The target is a serine aminopeptidase S33 domain-containing protein from Penicillium.

Target sequence: MSFGGTVSACSAAVDRRPKAVVMVCPLFSYVQPHKADKAYALLIKDRVSQLRKNEPLSIAPFTPKGDNPIGMGGAGGPGGIEAYNLMKAASELGHTDYRDRLTLQTYQKLAMFRPMEYMNMVKAPVMMIIPELDDISPVSEQREALSRVKGFKREYLAKGKGHLNIATGDGSAEMVAATVDFLEATLEGTLE

Starting nanobody, numbered sequentially along the chain: QVQLQESGGGLVQAGGSLRLSCAASGRTRSLIIMGWFRQAPGKEREFVAAIIPRNRFTYDADSVKGRFAISRDNAKNTVYLQMNSLKPEDTAVYYCAAQSSYTPVKSPEDYEYWGQGTQVTVSS

All structures and binding outcomes here were computed, and none was measured in an assay.

The first design changed S to Y at position 107 and D to E at position 110, both in CDR3. With these in place, the nanobody was predicted to outbind the starting sequence. S107 had made no steady contact, whereas the tyrosine lay against the target's loop residue K159, and the longer acid kept the salt bridge to that lysine. Binder P104 also gained contact with target Y156. An aromatic ring along a lysine's hydrocarbon stem and a carboxylate at its tip make chemical sense, though neither mutation was tested alone. This design became the baseline.

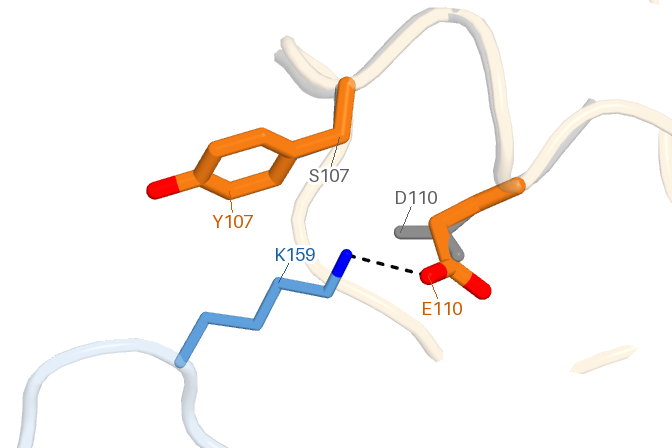
S to Y at position 107 and D to E at position 110 beside target K159, with old side chains gray, new ones orange and target residues blue. Each close-up shows one of several predicted models, with close polar atoms joined by dashes; the text goes by what most predictions agree on, which may be fewer bonds.

Introduced into the baseline, Y to W at position 59 in CDR2 and P to F at position 104 in CDR3 produced a large loss in predicted binding. Y59 had rested on target E174, and P104 on target Y156 and K159. The variant could not be placed with confidence, so crowding by the larger rings was only a guess.

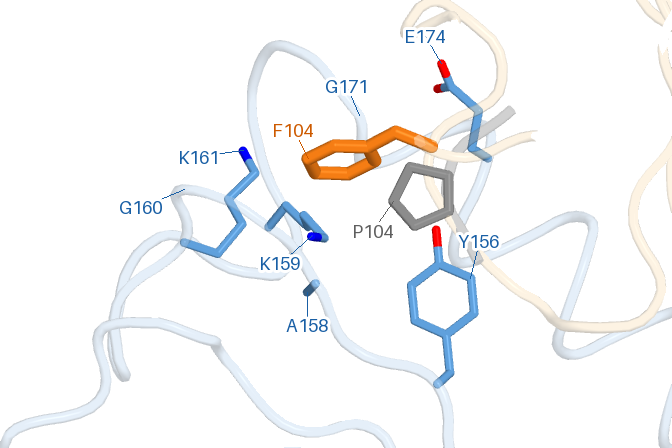
P to F at position 104, near target Y156, K159 and E174.

A design with P to T at position 104 and Y to T at position 107 performed far worse than the baseline in the prediction. It removed both rings that had leaned on target K159, but no reliable binding geometry emerged to show which mattered more.

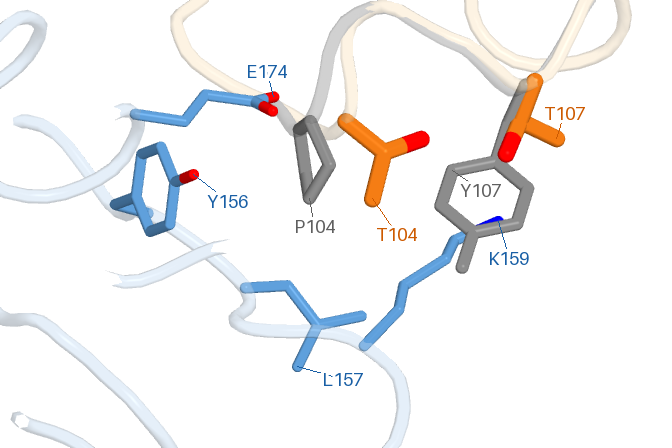
P to T at position 104 and Y to T at position 107, overlaid on the baseline pose with target Y156, L157, K159 and E174.

With Y to E at position 102 in CDR3, predicted affinity fell sharply. The tyrosine had sat between the target's strand residues M127, R154 and Y156 and its helix residues A178, D181 and F182, hydrogen bonding to D181 and the F182 backbone. The variant had no convincing pose. Glutamate probably filled this space poorly, and would have put a negative charge beside D181.

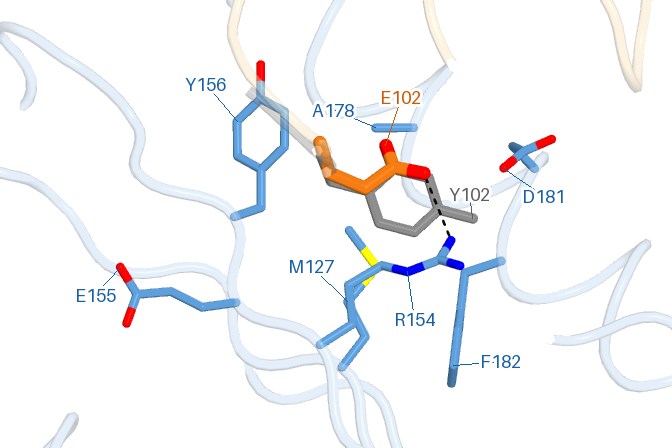
Y to E at position 102, among target M127, R154, Y156, D181 and F182.

Between the baseline and a design with Y to M at position 59, the better predicted binder was the variant. Methionine kept the contact with target E174, and nearby binder F57 now reached that residue too. A slimmer, flexible side chain may have let CDR2 settle against the helix. M59 was carried forward.

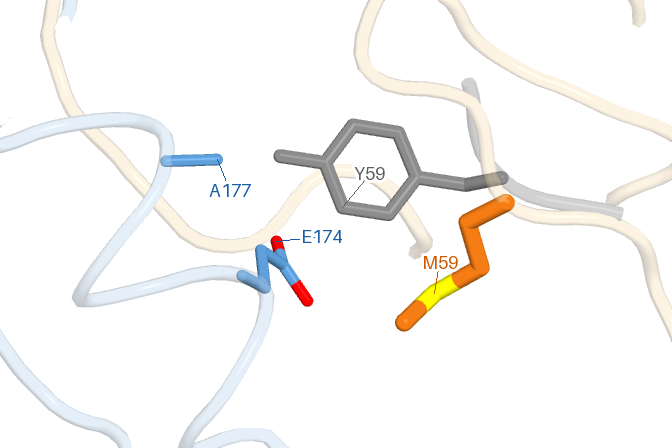
Y to M at position 59, beside target E174 and A177.

Relative to this baseline, P to T at position 104 with E to D at position 110 weakened the modelled association. Threonine traded proline's packing on target Y156 and K159 for a hydrogen bond to the K159 backbone, while aspartate kept the salt bridge but no longer lay along the lysine. Binder T103 gained a hydrogen bond to the target's L157 backbone, but binder R27 lost its salt bridge to target E192, and binder R54 its contact with target E184.

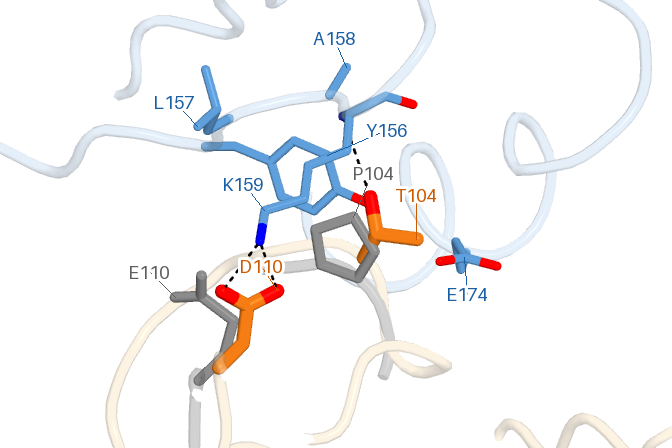
P to T at position 104 and E to D at position 110, with target Y156, L157 and K159.

With only P to T at position 104 in place, the nanobody again appeared in the model to underperform the baseline. Threonine touched target K159 and hydrogen bonded to the backbone there and at L157, and binder T103 bonded to L157 as well. Yet the packing on target Y156 disappeared, as did the same distant contacts of binder R27 and R54. The added hydrogen bonds apparently did not repay those losses in this background.

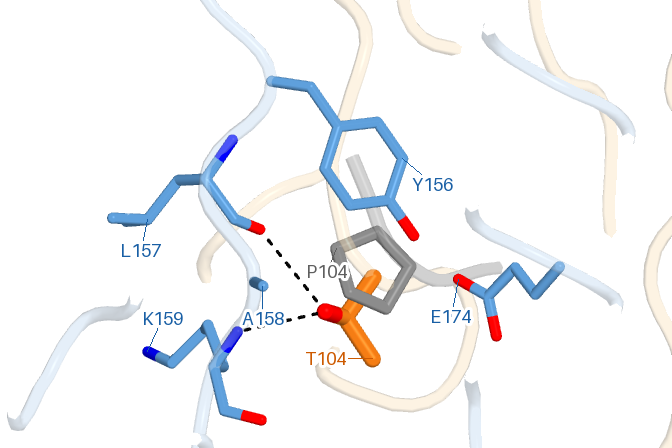
P to T at position 104, alongside target Y156, L157, A158 and K159.

Introducing Y to R at position 102 produced a large loss in computed binding and left the pose uncertain. Arginine might have been expected to pair with target D181, but target R154 bordered the same site. With both charges faring badly, the likelier need was a neutral ring to pack against target M127 and Y156.

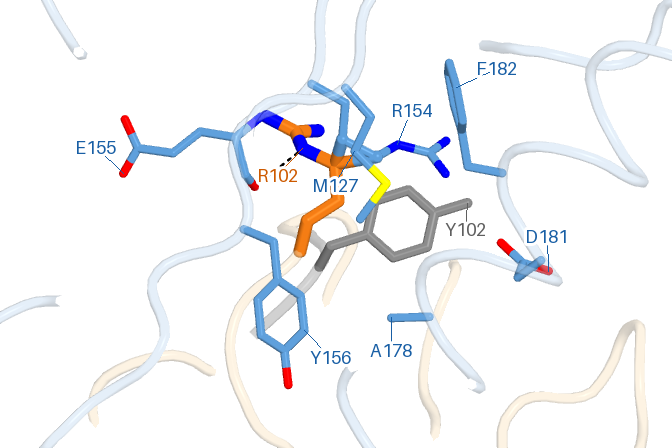
Y to R at position 102, among target M127, R154, Y156 and D181.

The design with E to W at position 110 was predicted to perform far worse than the baseline. Glutamate had both packed against target K159 and paired with its charge, whereas tryptophan only grazed target L157 and K159. Bulk was seemingly no substitute for the salt bridge.

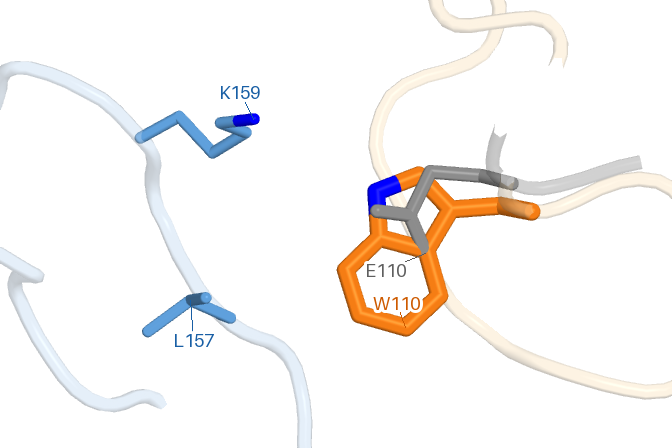
E to W at position 110, beside target L157 and K159.

For T to S at position 103 together with V to P at position 105, predicted affinity went up. Serine, like threonine before it, made only glancing contact. Proline stayed against target E174 but, having no amide hydrogen, gave up valine's backbone hydrogen bond. The contacts did not explain the gain, although proline may have stiffened CDR3 in a useful shape. Both mutations joined the baseline.

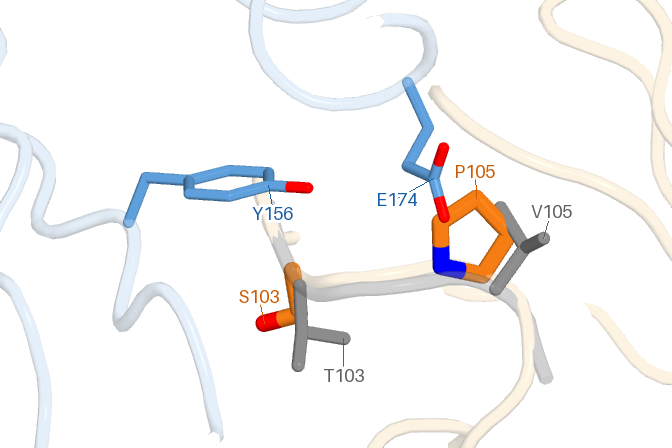
T to S at position 103 and V to P at position 105, with target Y156 and E174.

The next design combined R to Y at position 27, N to Q at position 55, Y to V at position 102 and Y to R at position 107. Of this and the baseline, the better predicted binder was by far the baseline. In the same order, the original residues had supplied a salt bridge to target E192, a hydrogen bond to the target's A177 backbone, the ring between strand and helix, and packing on target K159. No trustworthy pose remained. Losing Y102 was a plausible cause, given the earlier designs, but was not isolated here.

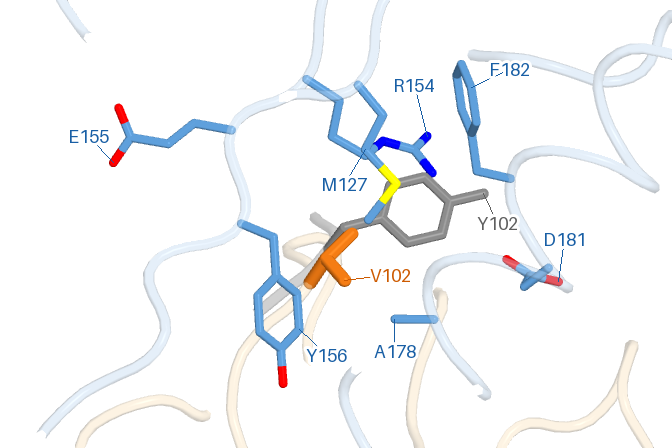
Y to V at position 102, among target M127, R154, Y156 and D181.

Relative to the baseline, I to L at position 32 in CDR1 and I to L at position 52 in CDR2 weakened the predicted association. Position 32 still only brushed the target. L52 kept its contact with target A177, but both it and binder R54 stopped packing on target D181, which binder P53 touched instead. Isoleucine's branching may have fitted the helix better at 52.

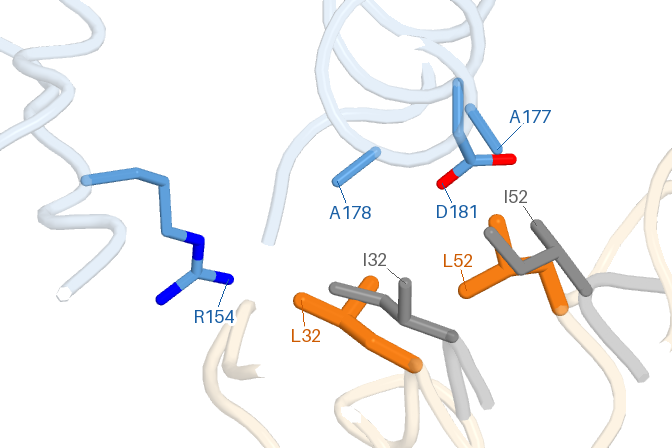
I to L at positions 32 and 52, with target R154, A177, A178 and D181.

With I to L at position 32, R to G at position 56, S to R at position 101 and P to T at position 104 in place, the nanobody was predicted to outbind the baseline. L32 now rested on target R154, while positions 56 and 101 made no steady contact before or after. T104 gave up target Y156 but touched K159 and hydrogen bonded to its backbone. Both T104 and binder Y102 paired backbone to backbone with target L157, much as neighbouring strands do. Binder R29 and I52 gained contacts with target E192 and A178, respectively, while binder R27 and R54 lost salt bridges to target E192 and E188.

Threonine at 104 had been unfavorable alone, so its effect may have depended on its companions or on the newly inherited S103 and P105. All four mutations were kept, with none separately credited.

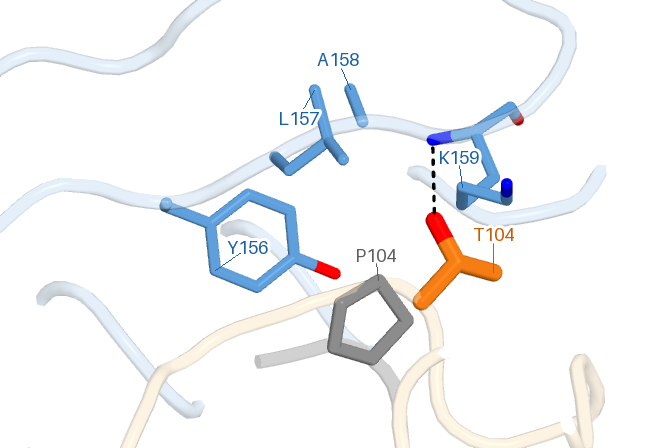
P to T at position 104, against target Y156, L157, A158 and K159.

Introduced into that baseline, R to N at position 54 and Y to F at position 102 produced a large loss in predicted binding. Asparagine replaced the salt bridge to target D181 with a hydrogen bond and lost the packing on D181 and A185. Phenylalanine preserved the backbone pairing and much of the ring packing, but lost target M127 and the hydrogen bond to D181. Both mutations thus eroded polar contacts with one aspartate, which probably contributed.

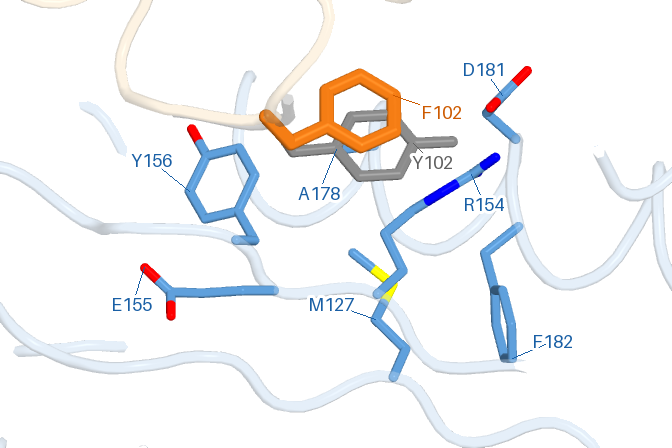
Y to F at position 102, among target M127, R154, Y156, A178 and D181.

The design with Y to E at position 107 and E to D at position 110 performed far worse than the baseline in the calculation. E107 found no steady partner, and D110 retained the salt bridge to target K159 without the packing. Binder Y102, S103 and T104 all lost contacts with target L157, suggesting that enclosing the lysine had helped hold CDR3 against the strand.

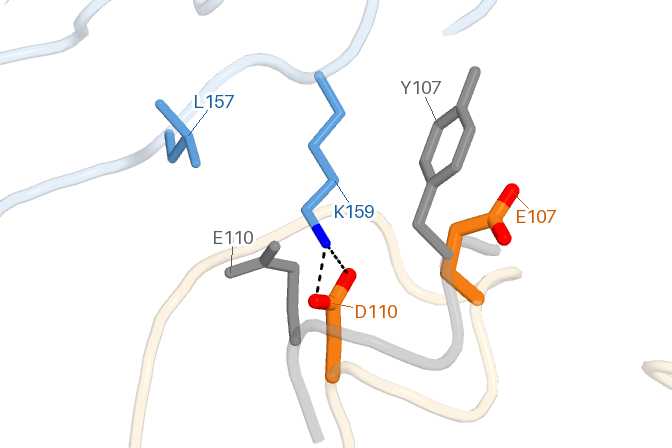
Y to E at position 107 and E to D at position 110, beside target L157 and K159.

With L to Q at position 32 and P to K at position 105, predicted affinity dropped steeply. The nonpolar originals had lain against target R154 and E174, respectively. Lysine could in principle have paired with E174, but the complex was too uncertain to show that or to explain the loss.

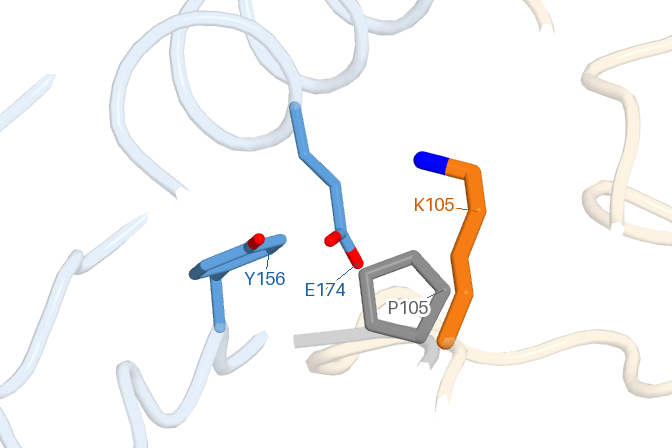
P to K at position 105, near target Y156 and E174.

The best design overall therefore carried L32, G56, M59, R101, S103, T104, P105, Y107 and E110. It was predicted to bind far better than the starting nanobody, through a confidently modelled interface.

Its sequence: QVQLQESGGGLVQAGGSLRLSCAASGRTRSLLIMGWFRQAPGKEREFVAAIIPRNGFTMDADSVKGRFAISRDNAKNTVYLQMNSLKPEDTAVYYCAAQSRYSTPKYPEEYEYWGQGTQVTVSS

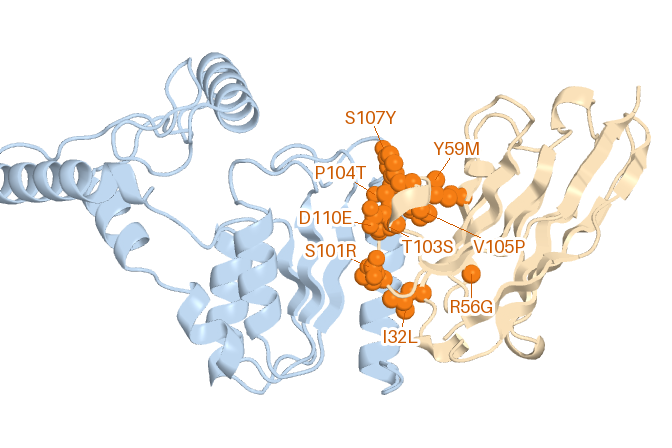
The whole final complex, with the target pale blue, the binder pale orange and side chains that differ from the start as orange spheres.

The predictions favored a binder with tyrosine at 102, its ring between the target's strands and helix and its hydroxyl available to D181. Along that helix they favored isoleucine at 52, arginine at 54 for the D181 salt bridge, and flexible methionine at 59 beside binder F57. Target K159 was best served by packing and charge together, from an aromatic at 107 and glutamate at 110, joined in the final model by binder E109. Compact residues suited 103 to 105, although threonine at 104, like leucine at 32, was favored only in one combination. The changes to avoid were a charge at 102, tryptophan at 110, and combinations that put bulky residues at 104 or 105, stripped the packing from target K159 or weakened the contacts with target D181.